# Tracing a nanobody interface on CutA

The target was CutA, a bacterial divalent-cation tolerance protein. Its binding site combined largely acidic helical surfaces with adjoining loops and the C-terminal tail.

Target sequence: MTEMLVVFTTFAREEDAARVVRTLVEERLAACGNLLPGARSLYRWQGAVADEREVVAILKTRKQDWSALLSRLHELHPYDTPECIAVRVAAGAPKYLAWLEQSLEPDPS

Starting nanobody (VHH): QLQLVESGGGLVQAGGSMRLSCAASRNISTFVMGWHRQAPGKQRELVAKIVAKALSYADSVKGRFTISRDNTKNTVYLQMNSLKVEDTAVYYCAALDTSINKDYWGQGTQVTVSS

Predicted starting complex, target first:
């Protein structure tokens, strides 16, 4: 019984998002990642609502890899305090979930 | 090519400690390193892994096991404390070369925890 997480983080530039997500997948801390450019981030900042363009990255990983993913993301992410929040996967297609887990494991010898 | 050789396994009493070593044939500082184990009749499972400075552990071993790496000796360690009978398994060292997306496995070392 493997618990999966969907993890959200944001970047100012797509180039940075691609570099960071590629590294996390290569290191098998994330099984995969989606990059969604063109997001508008609206938030309160210094007494006003800021309105900025960002790229949303959506990562999939295992709960047991969360601490390592978070630690590595802080090392790689260009923001000093990046958004990194996770939601549990309540259900998924069995073959897809198996693929996610296999993507985080070494190939069999 | 990369060769991995595990050592340090054997028989230990429940509650005891043991340290496994995995000697690599060349520099592993950029590899993703890990320990897996396979108990009789069970599937091989991740125990711990190290990616740069980031550490991941299976829930069943958190707080009891510690993975570490000594790049000057090309060696990865697994310190196992408060051992339980259910920790009995063959322990395998694994390495991922991310530059070519290739995995390497050692031959394994037996750990037997007696009550």
């Amino acid at each position: 019984m493997t618990e999966m997480l969907v993890v959200f983080t944001t970047f100012a530039r797509e180039e940075d998002a691609a570099r960071v997500v590629r590294t996390l997948v290569e290191e098998r801390l994330a099984a995969c990642g989606n990059l969604l450019p063109g997001a508008r981030s609206l938030y309160r900042w210094q007494g006003a609502v800021a309105d900025e363009r960002e790229v949303v990255a959506i990562l999939k990983t295992r709960k047991q890899d969360w601490s390592a993913l978070l630690s590595r993301l802080h090392e790689l992410h260009p923001y000093d305090t990046p958004e990194c929040i996770a939601v549990r996967v309540a259900a998924g297609a069995p073959k897809y979930l198996a693929w996610l887990e296999q993507s985080l494991e070494p190939d069999p010898s | 090519q990369l060769q991995l050789v595990e050592s340090g396994g054997g028989l230990v009493q429940a509650g005891g400690s043991m340290r496994l070593s995995c000697a690599a044939s060349r520099n592993i500082s950029t590899f993703v390193m890990g320990w897996h184990r396979q108990a009789p009749g069970k599937q091989r499972e991740l125990v711990a892994k190290i990616v740069a400075k980031a550490l991941s552990y299976a829930d069943s071993v958190k707080g009891r096991f510690t993975i570490s790496r000594d790049n000057t000796k090309n060696t990865v360690y697994l310190q196992m404390n408060s051992l339980k009978v259910e920790d009995t398994a063959v322990y395998y060292c694994a390495a991922l070369d991310t530059s070519i997306n290739k995995d390497y496995w050692g031959q394994g070392t037996q750990v037997t925890v007696s009550s």

Numbering is sequential along each chain and follows no antibody scheme. All structures and binding effects here were computed, so experiments might show otherwise.

At the start, the nanobody's V32, V51 and T98 lay against target E27, while its L96, N101 and D103 surrounded target R28. CDR2 met the helix bearing target Q64, D65 and A68, and framework residues H36 and W105 held the target's tail. Each variant was built on the best nanobody so far, called the template.

## Variant 1

The replacements were A to M at position 52 and Y to N at position 57, both in CDR2. A52 had grazed target R72 and E75, and Y57 had grazed target Q64. Relative to the template, the pair made the nanobody a far poorer predicted binder and was dropped. No reliable pose emerged. Methionine may have been too bulky beside the helix, but either change could have been responsible.

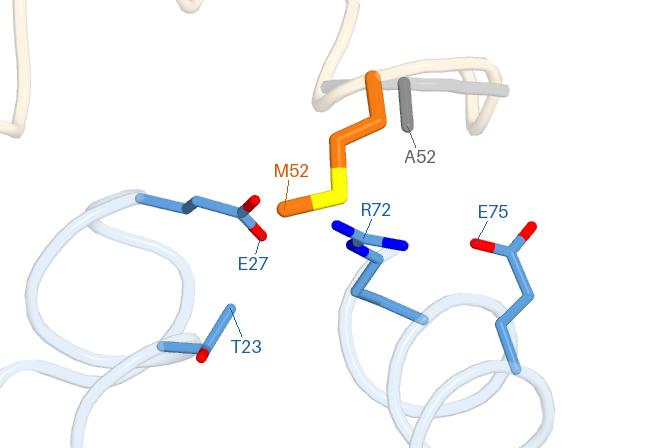
A to M at position 52, overlaid on the template's pose, with the old side chain gray, the new one orange, and target T23, E27, R72 and E75 blue. In every panel, a dashed line is a polar contact in that particular model; the description keeps to bonds found in a majority of the models.

## Variant 2

The single replacement was K to E at position 53 in CDR2, where lysine had only brushed target E75. With glutamate in place, predicted binding was much stronger, and this became the template. The contacts did not explain the gain, since E53 put a negative charge near the equally negative E75.

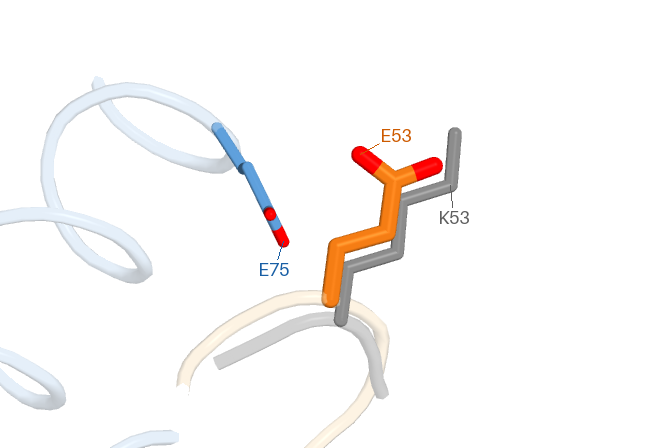
K to E at position 53, beside target E75.

## Variant 3

This variant combined V to Y at position 32 in CDR1 with V to I at position 51 in CDR2. Both valines had rested on target E27, and V51 also on target L29. The predicted effect was much weaker binding, so the template stayed.

Y32 hydrogen-bonded to target E27 and R72, while I51 lay against target L29 and A68. However, the nanobody's K49 and N101 both lost their hydrogen bonds to target R28. The larger side chains probably shifted the fit at a cost the new bonds could not repay.

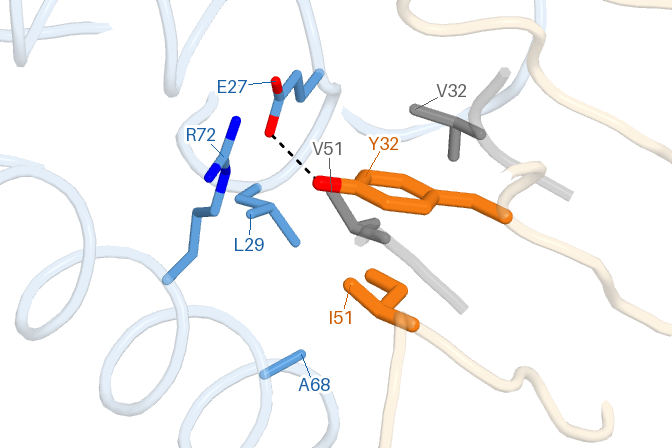
V to Y at position 32 and V to I at position 51, with target E27, L29, A68 and R72.

## Variant 4

Next came A to S at position 52 and L to I at position 55. In the template, A52 sat against target R72, and L55 shared a backbone hydrogen bond with target A68. Carrying both, the modelled complex appeared more stable and became the template.

S52 kept the R72 contact and hydrogen-bonded to target E75, while I55 only skimmed target S67 and A68. The backbone of nanobody E53 also bonded to E75, and nanobody D59 formed a salt bridge with target K63. A small hydroxyl reaching a carboxylate was a plausible source of the gain, though neither replacement was tested alone.

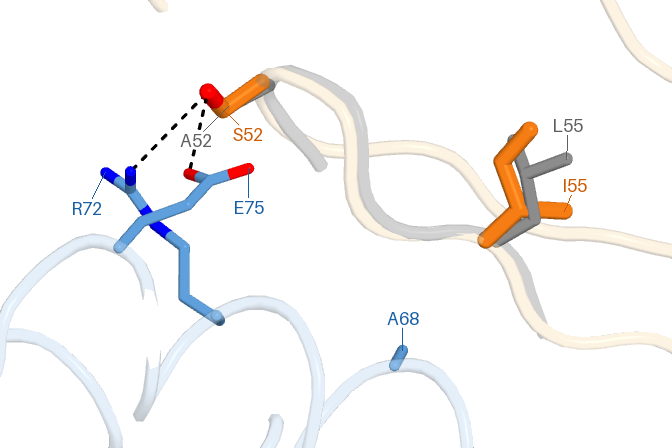
A to S at position 52 and L to I at position 55, with target A68, R72 and E75.

## Variant 5

Here K to A at position 49 accompanied S to N at position 52. K49, though close to positive target R62, had made a salt bridge with target D65 and bonded to the backbone of target R28. S52 had engaged target R72 and E75. The pair made the nanobody a much poorer predicted binder than the template and was discarded. The pose was uncertain. Alanine could not supply lysine's polar interactions, a likely cost, but asparagine may also have fitted badly.

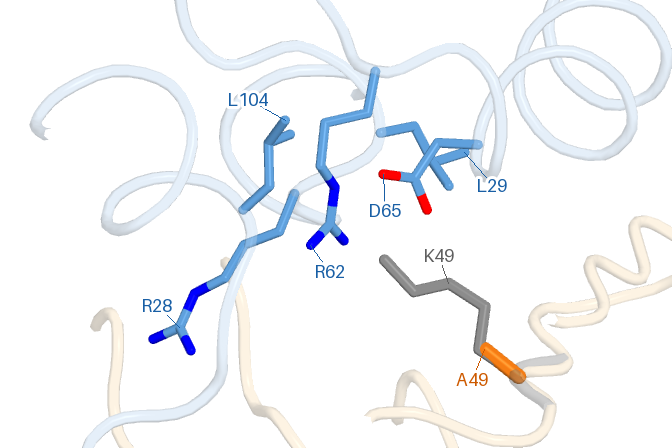
K to A at position 49, overlaid on the template's pose, with target R28, L29, R62, D65 and L104.

## Variant 6

The replacements were A to Q at position 54 in CDR2 and A to I at position 94 in CDR3. A54 had nestled against target A68, S71 and R72, whereas A94 had no consistent partner. With both in place, computed binding was far weaker, and the template was kept. No dependable pose was found. Glutamine may have crowded the helix, or isoleucine may have disturbed the base of CDR3.

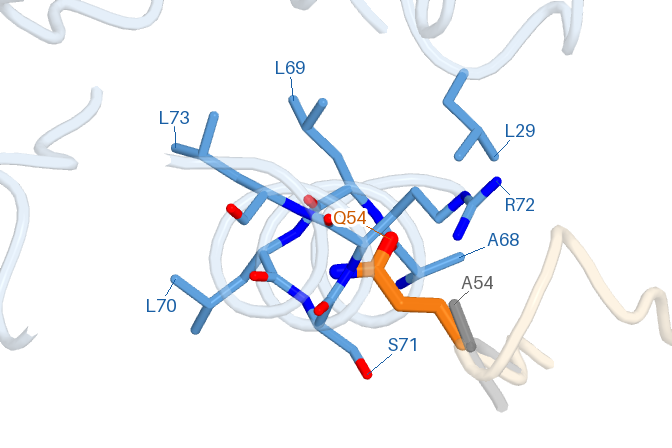
A to Q at position 54, overlaid on the template's pose, with target residues including L29, A68, S71 and R72.

## Variant 7

This variant paired S to A at position 56 with D to S at position 103 in CDR3. S56 had hydrogen-bonded to the target backbone at Q64 and A68. D103 had formed a salt bridge with target R28 and lain against target P106 and D107, bonding to the latter's backbone. The predicted effect was stronger binding, and both replacements entered the template.

S103 kept the tail contacts, shedding both the salt bridge and the like-charge approach to D107. A56 touched the helix only lightly, but the nanobody gained hydrogen bonds from H36 to target E105 and from the I55 backbone to target S67. Reduced repulsion or better seating of CDR2 could have accounted for the gain.

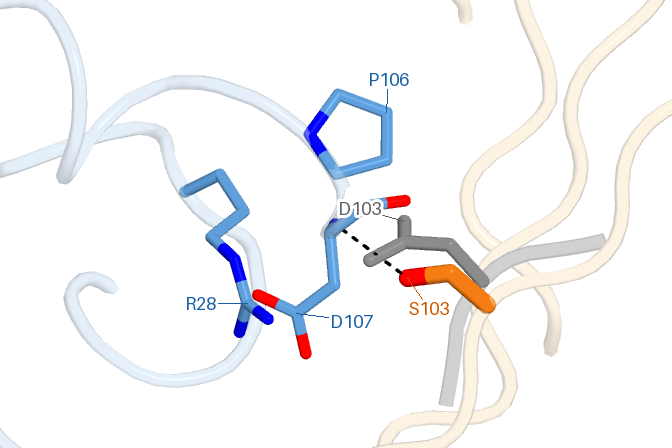
D to S at position 103, with target R28, P106 and D107.

## Variant 8

Next were A to G at position 54 and Y to I at position 57. A54 had rested on target A68 and R72, and Y57 had just reached target Q64. Carrying these, the modelled complex appeared about as stable as the template, which was retained. G54 merely brushed target A68 and S71, I57 still grazed Q64, and nanobody I55 lost its backbone bond to A68. The lost contacts were apparently dispensable in this combination.

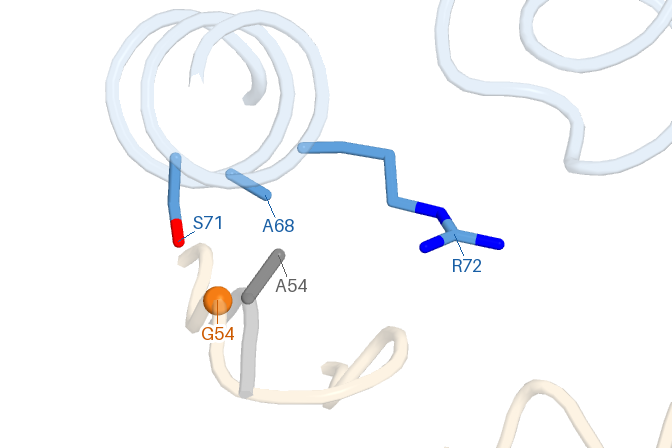
A to G at position 54, with target A68, S71 and R72.

## Variant 9

The replacement was E to D at position 53, whose backbone had hydrogen-bonded to target E75. Relative to the template, this gave an equivalent predicted binder and was not adopted. D53 kept the bond while placing its charge near E75, suggesting that the length of the acid mattered little.

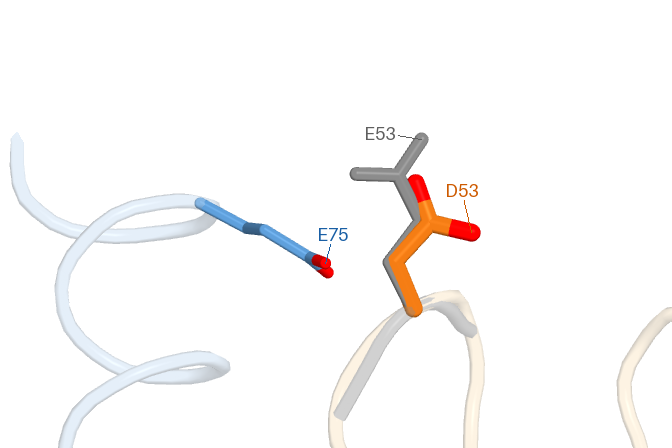
E to D at position 53, beside target E75.

## Variant 10

The same glutamate, with its backbone bond to target E75, was changed again, this time E to L at position 53. With leucine in place, predicted binding was about the same, and the template stood. L53 preserved the bond and leaned against E75. A negative charge thus seemed unnecessary, and the gain in variant 2 may have come from removing lysine.

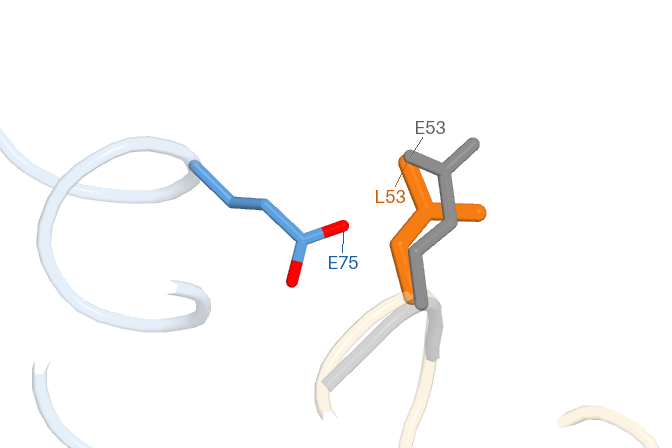
E to L at position 53, beside target E75.

## Variant 11

This variant joined V to K at position 51 with N to W at position 101 in CDR3. V51 had contacted target E27 and L29, and N101 had hydrogen-bonded to target R28. Binding was expected to become far weaker, and neither replacement was kept. The nanobody could not be placed with confidence. A long charged chain beside L29, or a large ring in place of the bonding amide, might each have been costly.

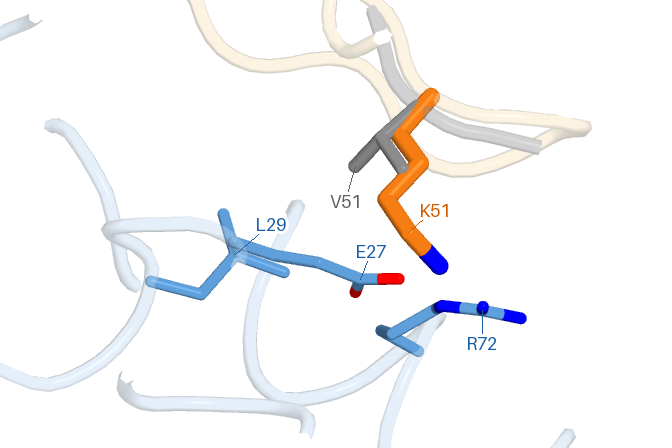
V to K at position 51, overlaid on the template's pose, with target E27, L29 and R72.

## Variant 12

The lone replacement was A to F at position 94, where alanine had made glancing contact with target P106. Carrying it, the modelled complex appeared much less stable, so the template stayed. F94 found no steady partner, and contacts were lost between nanobody S103 and target P106 and between nanobody W105 and target S109. The ring probably acted indirectly, displacing the residues that held the tail.

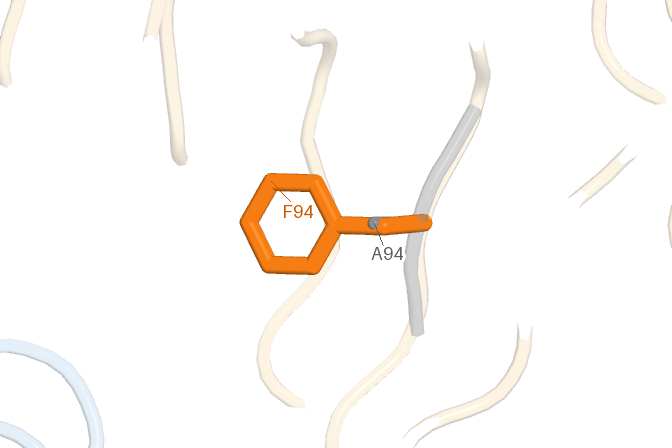
A to F at position 94, with the template overlaid on the new pose and no target residue near enough to draw.

## Variant 13

Here V to N at position 32 came with A to T at position 56. V32 had lain against target E27, and A56 had skimmed target Q64, D65, S67 and A68. The pair made the nanobody a far poorer predicted binder than the template and was dropped.

N32 scarcely reached E27, while T56 pressed on Q64 and D65 and hydrogen-bonded to D65. Further along, nanobody S52 and E53 lost their bonds to target E75, and A54 left target R72. A gain at one end of the helix may have pried CDR2 off the other, although the weakened contact at position 32 could also have contributed.

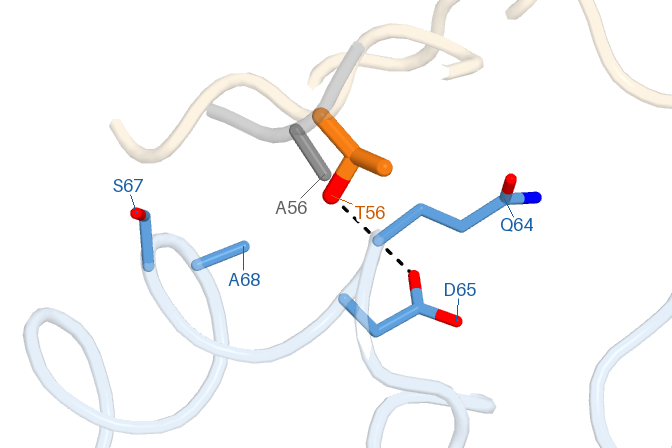
A to T at position 56, with target Q64, D65, S67 and A68.

## Variant 14

The replacements were V to P at position 51 and T to V at position 98 in CDR3. V51 had sat on target E27 and L29, and T98 on target E26 and E27. With both in place, computed binding was much weaker than for the template, which remained. There was no trustworthy pose to inspect. Proline may have distorted the CDR2 backbone, and valine may have suited the two acids less well than threonine.

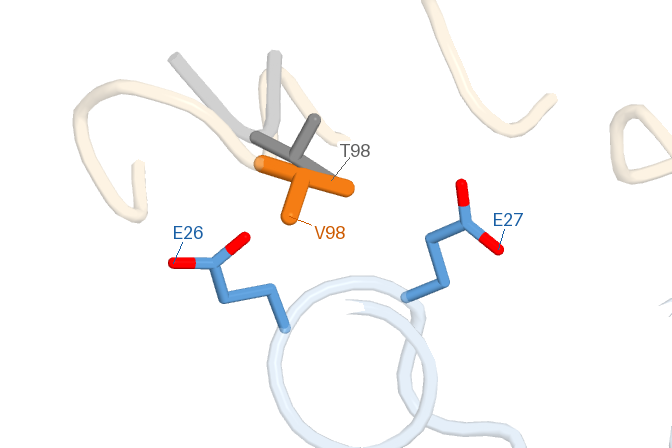
T to V at position 98, overlaid on the template's pose, with target E26 and E27.

## Variant 15

This variant combined E to Q at position 53 with Y to V at position 57. The E53 backbone had bonded to target E75, and Y57 had brushed target Q64. Binding was predicted to become neither stronger nor weaker, leaving the template unchanged. Both contacts persisted, presumably because neither depended much on the side chain.

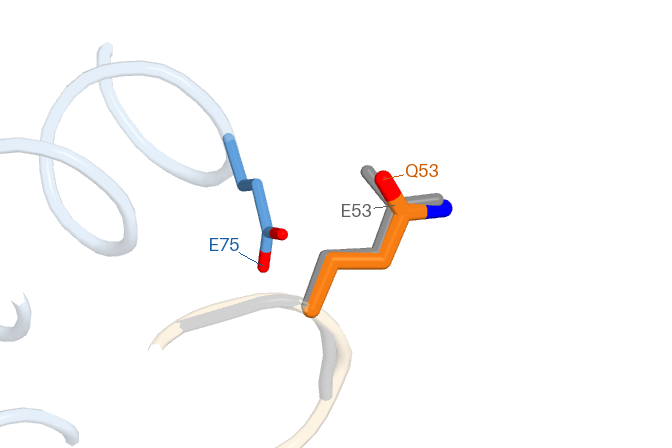
E to Q at position 53, beside target E75.

## Variant 16

The replacement was A to G at position 56, where alanine had lightly touched target Q64, D65, S67 and A68. Carrying glycine, the modelled complex appeared less stable, and alanine was kept. G56 grazed only S67 and A68, and nanobody I55 lost its backbone bond to S67. The methyl group probably helped by filling a small space or restraining the backbone.

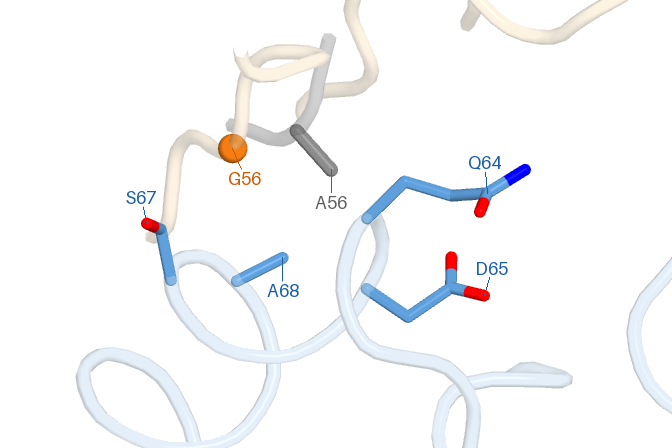
A to G at position 56, with target Q64, D65, S67 and A68.

## Variant 17

Next was I to K at position 55, whose backbone had hydrogen-bonded to target S67 and A68. Relative to the template, lysine gave an equivalent predicted binder and was not carried forward. Both bonds survived, which likely explained the tolerance. Nanobody K49 gained a bond to the backbone of target L104, and A56 settled against target D65, without evident benefit.

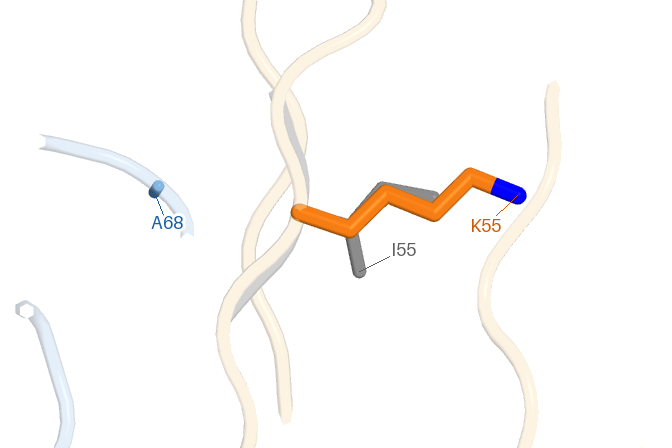
I to K at position 55, beside target A68.

## Variant 18

Here A to Y at position 56 accompanied L to Q at position 96 in CDR3. A56 had skimmed target Q64, D65, S67 and A68, and L96 had lain against target R28. With these in place, predicted binding was far weaker, and the template stood. No convincing pose resulted. Tyrosine was plausibly too large for the space by the helix, and glutamine may have been a poorer packing partner for the arginine.

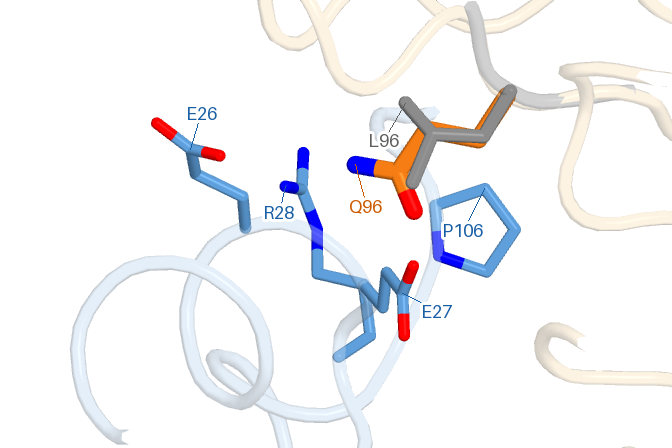
L to Q at position 96, overlaid on the template's pose, with target E26, E27, R28 and P106.

## Variant 19

The replacements were K to R at position 49 and N to Y at position 101. Both original residues had hydrogen-bonded to target R28, and K49 had also paired with target D65. The predicted effect was much weaker binding, and neither was kept. The pose was unresolved. Arginine preserved the charge but may have fitted poorly near target R62, or tyrosine may have disrupted the R28 contact.

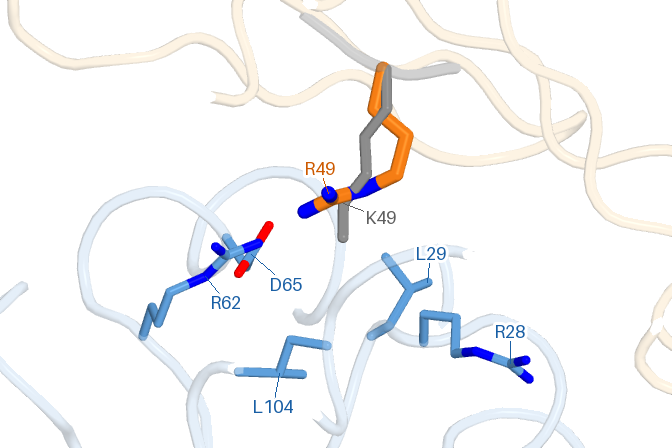
K to R at position 49, overlaid on the template's pose, with target R28, L29, R62, D65 and L104.

## The final design

The best design was variant 7, predicted to bind far better than the starting nanobody. It carried A to S at position 52, K to E at position 53, L to I at position 55, S to A at position 56 and D to S at position 103, and its interface was modelled with confidence.

Final sequence: QLQLVESGGGLVQAGGSMRLSCAASRNISTFVMGWHRQAPGKQRELVAKIVSEAIAYADSVKGRFTISRDNTKNTVYLQMNSLKVEDTAVYYCAALDTSINKSYWGQGTQVTVSS

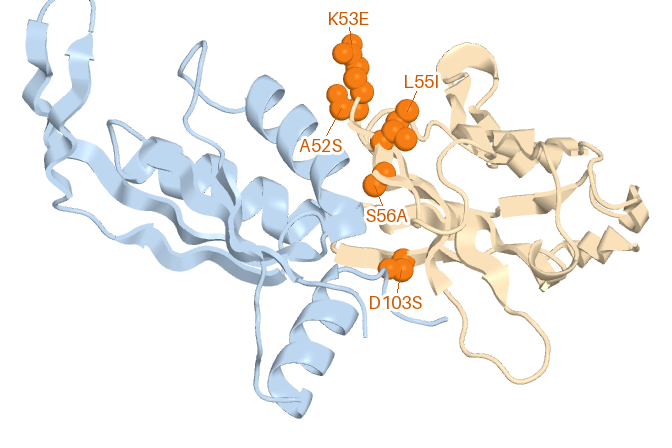
The whole final complex, with the target pale blue, the nanobody pale orange, and side chains that differ from the start as orange spheres.

## What CutA wants from a binder

Around target E26 to L29, the predictions favored keeping the nanobody's compact V32, V51 and T98, with hydrophobic L96 and hydrogen-bonding N101 at target R28, and K49 linking R28 to target D65. Every variant that altered this group fared much worse, though each carried two replacements, so the individual requirements remained inferences.

Along the helix from target Q64 to E75, they favored small CDR2 side chains: serine at position 52 to reach E75, alanine or possibly glycine at 54, and alanine at 56. Nanobody positions 53 and 55 bonded through their backbones and accepted varied side chains, although lysine at 53 was disfavored. Position 57 tolerated the hydrophobic alternatives tried.

At the target's acidic tail, the favored nanobody kept H36 and W105, with a neutral serine at 103 and a small alanine at 94. Overall, the predictions argued against adding bulk at close-fitting positions or at the base of CDR3, and against new hydrogen bonds that came at the expense of those to target R28 and E75.